The target is a DUF1090 domain-containing protein from Pseudomonadota.

Target sequence: MIKTVASLLLVAAAWMAPQAYAGCTYPTAPEKIPDGNSATLEEMTAAKTQVVQYNKDMEAYLSCLKLENEGKIAEAGDSITPDQKKELERMQVQKHNAAIDELEAVATQFNEQLRAYNGKNKKK

Starting binder: KKEEIKKKLKEMIEKAKKELKKNPSEENLSLFQRLMIFKIDLEFYDDLEELQEIFDELEKEFEELQ

In silico complex, binder last:
């Protein structure tokens, strides 16, 4: 009886340790964008919801990045050199811009499938 | 009608993306994300009058941030 409880606690503790901080969690893009040529309206609607949620998750990631960098700079105070600050800011810009490109790519890919869905299923 | 909105929206998205990369503010991010979501809504919904109203508001906000 007692051994089973201890095993569950060990699993939980191990799970906690990997989160001890890269800081900000990069969101996972929607797992499957339906093929518009074969998808149902329900599948397209669910995928739209996932794309909208991905946008919200990326906004949170970008806010976290900004706060993380501000915290690093504030924590370093006078210890940070101009070159170190410049490198931190360069890395933040790279991550920010990659995230923006990924948001655009996912939305564009979904829109391609949505247009295919409309071509098969809508009379215009 | 939809095609005119799509054309303008494409240009607005490109400009908003450039501005967001140049100046990563919360306002620039919000505008870019809403333009991208509107691009989806433009394909997803058929009520052109409502879509036009939403687009007009986005265009106004886009102009204010230029």
């Amino acid at each position: 009886m007692i051994k089973t409880v201890a095993s569950l606690l060990l699993v939980a503790a191990a799970w906690m340790a990997p989160q001890a901080y890269a800081g900000c969690t990069y969101p996972t893009a929607p797992e499957k964008i339906p093929d518009g040529n074969s998808a149902t309206l329900e599948e397209m609607t669910a995928a739209k919801t996932q794309v909208v949620q991905y946008n919200k998750d990326m906004e949170a990631y970008l806010s976290c990045l900004k706060l993380e960098n501000e915290g690093k700079i504030a924590e370093a105070g006078d210890s940070i050199t101009p070159d170190q600050k410049k490198e931190l800011e360069r890395m933040q810009v790279q991550k920010h811009n990659a995230a923006i490109d990924e948001l655009e790519a996912v939305a564009t890919q979904f829109n391609e499938q949505l247009r295919a869905y409309n071509g098969k299923n809508k009379k215009k | 009608k939809k095609e005119e909105i799509k054309k303008k929206l494409k240009e607005m998205i490109e400009k908003a993306k450039k501005e967001l990369k140049k100046n990563p503010s919360e306002e620039n991010l919000s505008l870019f994300q809403r333009l991208m979501i509107f691009k989806i809504d433009l394909e997803f919904y058929d009520d052109l009058e409502e879509l036009q109203e939403i687009f007009d508001e986005l265009e106004k906000e886009f102009e204010e941030l230029q």

Nothing here is measured in an assay: all structures and effects on binding are model predictions.

The first variant, with K17S, L29D, D41S and Y45F in the binder, is a large predicted loss. No reliable complex emerges, so any explanation rests on the old contacts. The changes remove salt bridges from binder Lys17 to target Glu104 and from binder Asp41 to target Lys48. They also put a carboxylate where Leu29 lay against target Glu59 and Leu62, inviting repulsion.

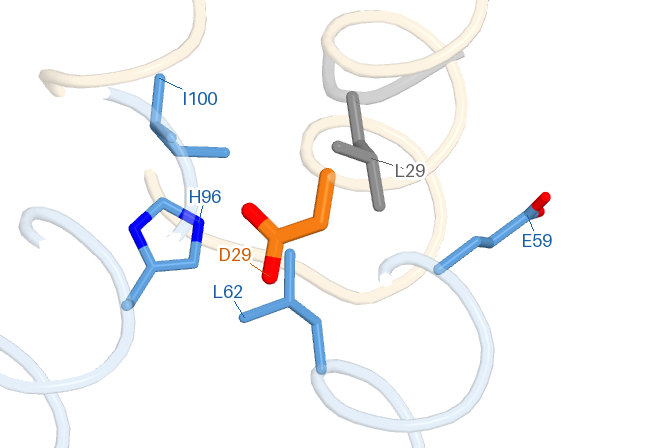
L29D overlaid on the parent's pose near target Glu59 and Leu62, with the old side chain gray, the new one orange and target residues blue. These views use one predicted model apiece and draw its polar contacts as dashes; a bond that most other predictions lack is treated as absent in the text.

M36L with F44M is expected to enhance affinity. Binder Met36 touched only target Glu104, whereas branched Leu36 also reaches Leu103 and Ala107, suggesting a closer nonpolar fit. Binder Met44 keeps the phenylalanine's contacts with target Thr45, Lys48 and Leu114, adds the target's own Met44, and hydrogen-bonds through its backbone to target Lys122. Binder Lys39 loses a backbone hydrogen bond to target Asn111. This variant becomes the parent sequence.

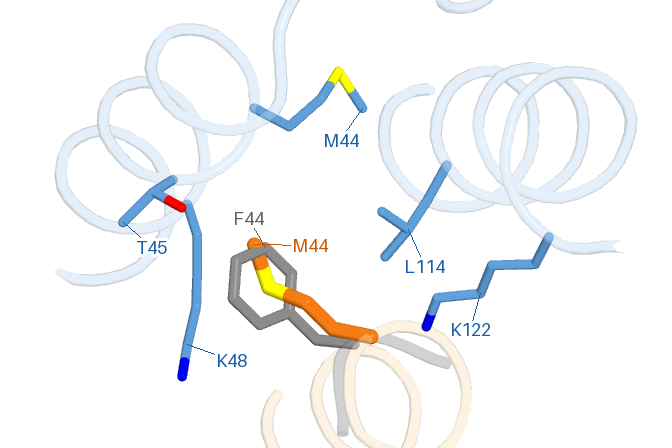
F44M beside target Met44, Thr45, Lys48, Leu114 and Lys122.

Q33L with M44V underperforms in silico. Binder Leu33 lies against target Asn55, Glu59 and Leu103 but cannot supply glutamine's hydrogen bond to the Asn55 backbone. The short Val44 still reaches target Leu114 but loses target Met44, Thr45 and Lys48. Either change could be responsible.

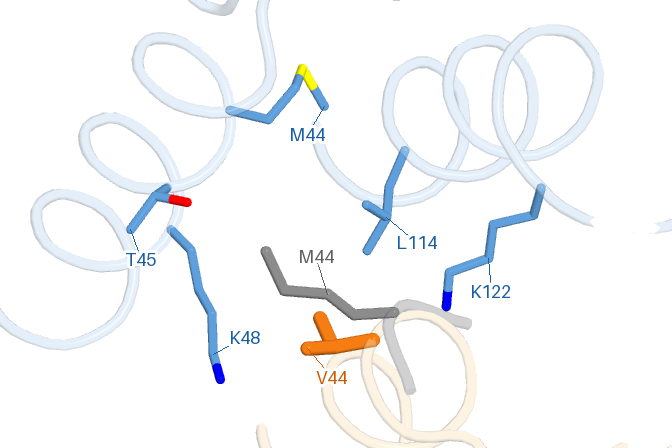
M44V with target Met44, Thr45, Lys48 and Leu114.

Together, I40F and D41N are predicted to destabilize the complex. The new ring spreads across target Val51, Ala107, Phe110, Asn111 and Leu114, yet binder Leu36 loses target Leu103 and Glu104, as though the bulk displaces it. Neutral Asn41 also reduces the salt bridge with target Lys48 to a hydrogen bond.

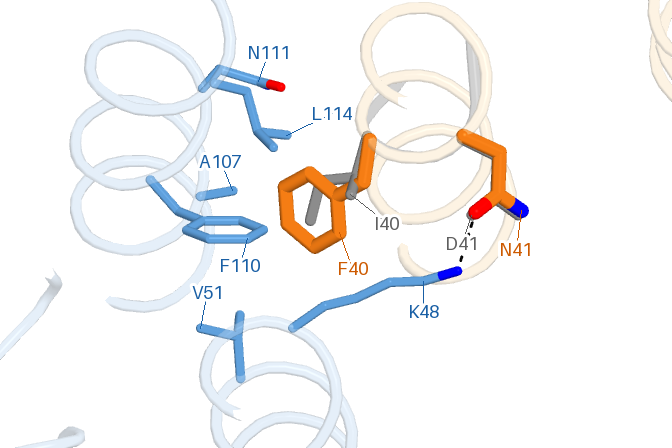
I40F and D41N among target Lys48, Val51, Ala107 and Phe110.

The variant with L20Y, P24E, K39V and M44L gives a predicted loss. Binder Tyr20 gains a hydrogen bond to target His96, while positions 24 and 39 keep their partners. Leu44, like valine before it, holds target Leu114 but gives up target Met44, Thr45 and Lys48, which suggests that methionine's reach matters.

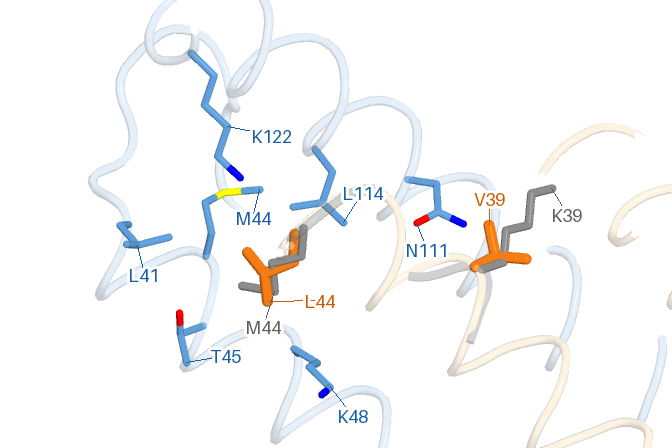
M44L and K39V near target Lys48, Asn111 and Leu114.

F32H, L36M, K39Q and Y45N are expected to reduce affinity sharply. Binder Phe32 rested on target Ile100, which the more polar histidine only grazes. Returning to Met36 forfeits target Leu103 and Ala107, and binder Lys21 also slips off Ile100. Poorer coverage of this nonpolar stretch is a plausible cause.

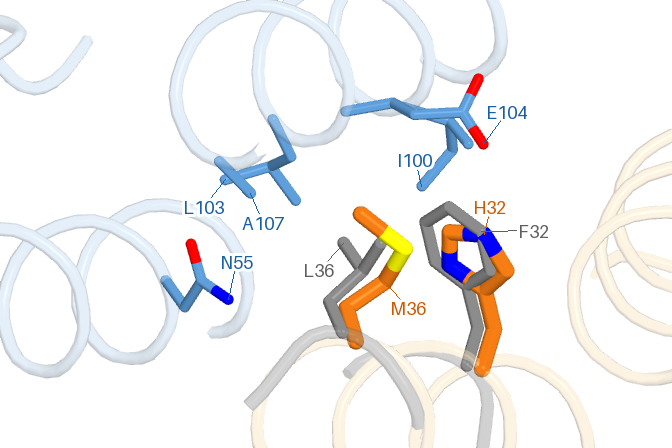
L36M and F32H facing target Ile100, Leu103, Glu104 and Ala107.

Pairing L20Y with I40F brings a predicted loss. Binder Tyr20 adds a hydrogen bond to target His96 and Phe40 touches more of the target than isoleucine did, but binder Leu36 again loses target Glu104. Added contacts need not help if larger rings disturb the neighboring fit.

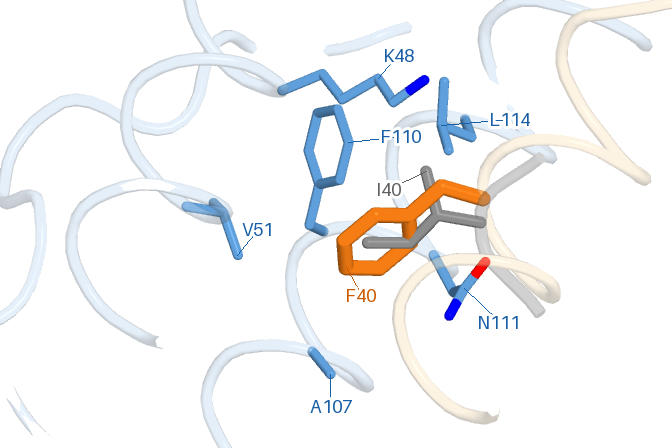
I40F surrounded by target Lys48, Val51, Phe110 and Leu114.

With K21E, L29D, L36K and I37V, the binder underperforms severely in silico, and the model cannot place it with confidence. Judging from the parent sequence, Glu21 would face target Asp101 with a like charge, as would Asp29 near target Glu59. Lys36 would bring a charge to target Leu103 and Ala107, and Val37 would have less reach toward target Val52.

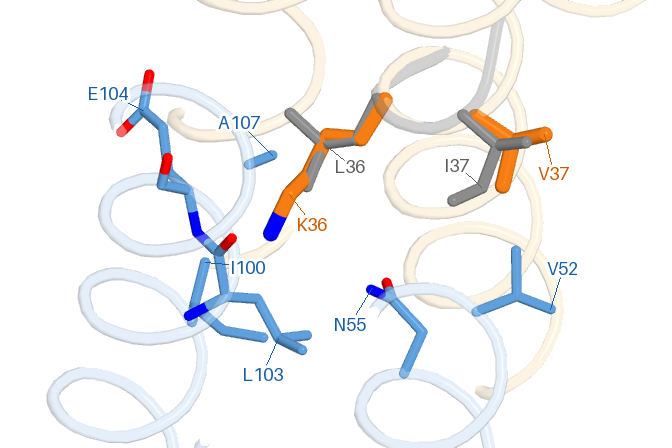
L36K and I37V overlaid on the parent's pose near target Val52, Leu103 and Ala107.

The combination of K1S, E19N, L20V and K39R outperforms the parent sequence in silico and replaces it. Binder Lys39 only brushed target Asn111, whereas arginine's long side chain hydrogen-bonds to target Thr108. The smaller Val20 keeps target Ile100 while releasing His96, and binder Gln33 gains target Leu103. Binder positions 1 and 19 make no lasting contact. No single change can take the credit.

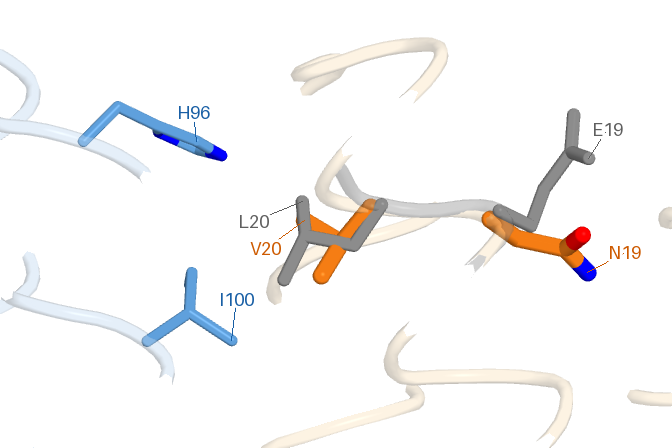
L20V and E19N with target His96 and Ile100.

K6L with K17R leaves predicted affinity about level, so the parent sequence stays. Binder Arg17 preserves the salt bridge to target Glu104, suggesting that either positive residue serves. Leu6 merely skims target Arg115.

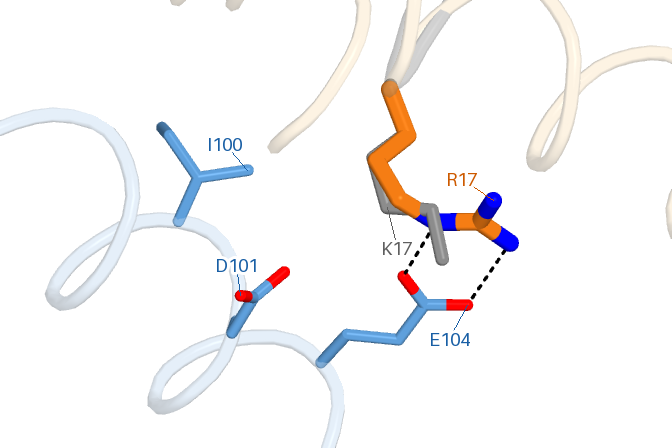
K17R near target Ile100, Asp101 and Glu104.

F32V and I40M are predicted to destabilize the complex. Binder Met40 retains target Lys48 and Phe110 and adds Val51. Val32, however, appears too short to reach target Ile100, and binder Gln33 loses target Leu103, making the missing ring the likelier cause.

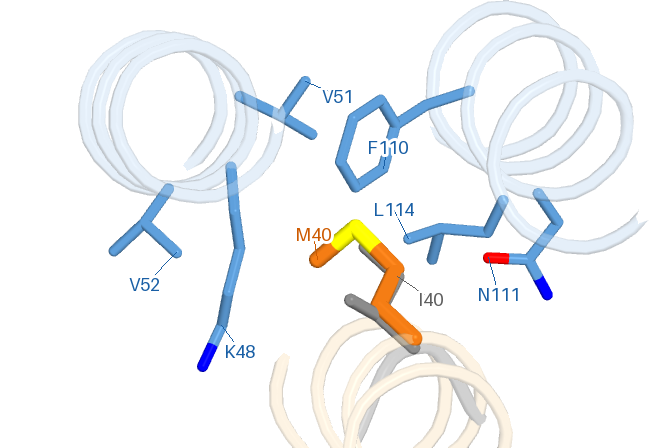
I40M beside target Lys48, Val51 and Phe110.

For L29R with L36H, the predicted effect is roughly neutral, and neither change is kept. Binder Arg29 forms a salt bridge with target Glu59 and lies along Leu62 and Ile100. That benefit may be offset elsewhere: His36 loses target Leu103, binder Gln33 loses its hydrogen bond, and binder Glu26 comes close to the like-charged Glu59.

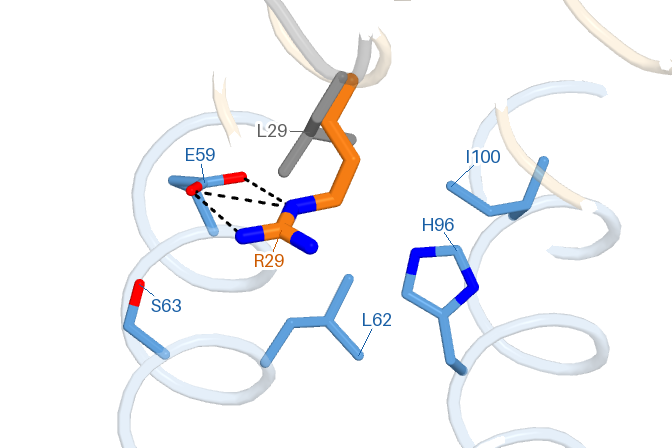
L29R with target Glu59, Leu62 and Ile100.

F32L plus L36V is expected to reduce affinity. Binder Leu32 still meets target Ile100, but Val36 loses target Leu103 and hardly reaches Glu104 or Ala107. A new salt bridge from binder Arg39 to target Glu104 apparently cannot make up for the smaller side chains.

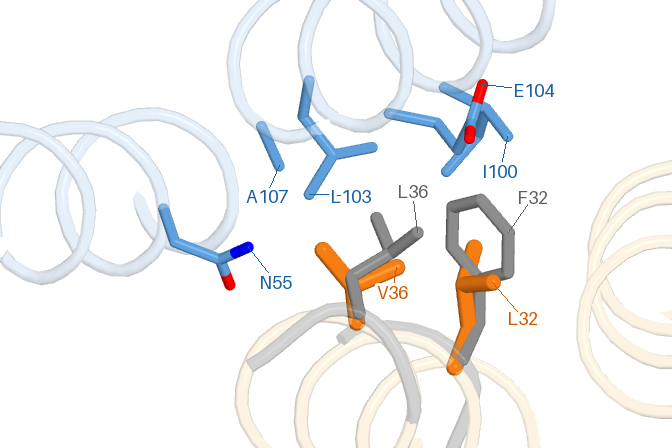
L36V and F32L opposite target Ile100, Leu103, Glu104 and Ala107.

R39K with E43H performs much like the parent sequence in silico and is not adopted. Binder His43 reproduces glutamate's contacts with target Leu114 and Arg115, along with the backbone hydrogen bond to Asn118. Lys39 gives up the bond to target Thr108, so that bond may contribute little, unless the histidine compensates.

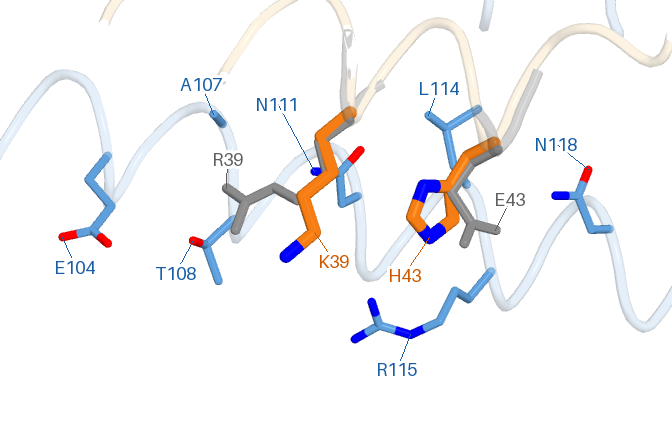
E43H and R39K along target Thr108, Asn111, Leu114, Arg115 and Asn118.

K21Y, L29K, D41Y and E43Y amount to a predicted loss. Binder Tyr21 trades the salt bridge with target Asp101 for a hydrogen bond, and Tyr41 abandons the one with target Lys48. Lys29 leaves target Glu59 and Leu62 for His96. The lost charge pairs may outweigh gains such as Tyr43's contact with target Asn111.

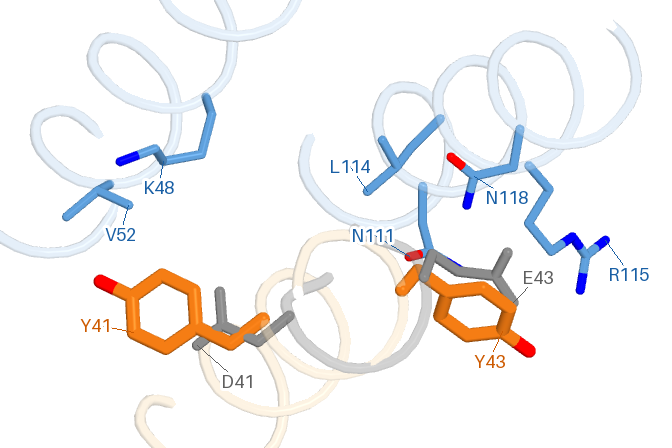
E43Y and D41Y near target Lys48, Val52, Asn111 and Arg115.

The variant carrying I13A, Q33K, R39I and M44Q is predicted to destabilize the complex greatly. Binder Lys33 gains a salt bridge to target Glu59 but loses the hydrogen bond to the Asn55 backbone, and Ile39 cannot bond to target Thr108. Polar Gln44 loses target Leu114 and Lys122 and scarcely meets Lys48, while Ala13 sheds a marginal contact with target Glu104. These losses probably accumulate.

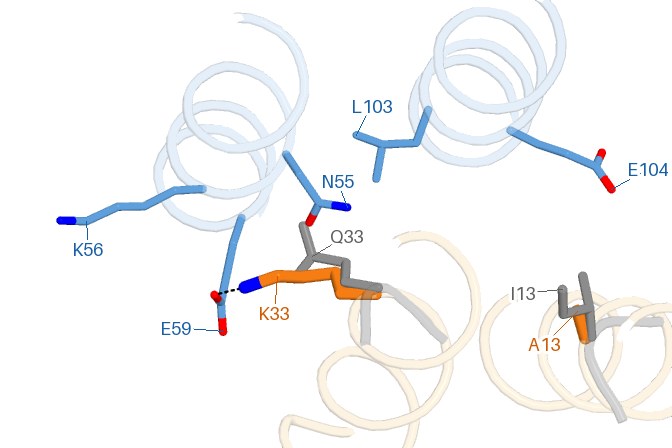
Q33K and I13A with target Asn55, Glu59, Leu103 and Glu104.

The best design carries K1S, E19N, L20V, M36L, K39R and F44M. It is a large predicted gain over the start, with a confidently modelled interface.

Final binder: SKEEIKKKLKEMIEKAKKNVKKNPSEENLSLFQRLLIFRIDLEMYDDLEELQEIFDELEKEFEELQ

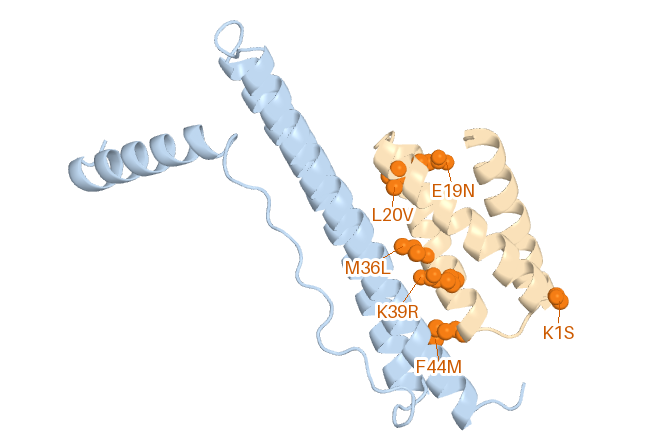
The final complex, with the target pale blue, the binder pale orange and side chains that differ from the start as orange spheres.

The predictions favor a binder whose second helix covers the target's nonpolar surface with well-fitted side chains. That means a large hydrophobic residue such as Phe32 on target Ile100, Leu36 on target Leu103 and Ala107, Ile40 on target Lys48 and Phe110, and a long, flexible Met44 on target Lys48 and Leu114.

Around this core, they favor complementary polar groups: positive residues at binder positions 17 and 21 for target Glu104 and Asp101, Asp41 for target Lys48, and Gln33 for the target's Asn55 backbone. Binder Asp46 pairs with target Lys122 but is never varied. Binder position 39 appears to accept arginine or lysine, and position 43 glutamate or histidine.

The predictions disfavor variants with aspartate at binder position 29, smaller residues at 32, valine or lysine at 36, aromatic rings at 20 or 40, a neutral residue at 41, or shorter or polar replacements for methionine at 44. Because every variant combines changes, each preference is an inference.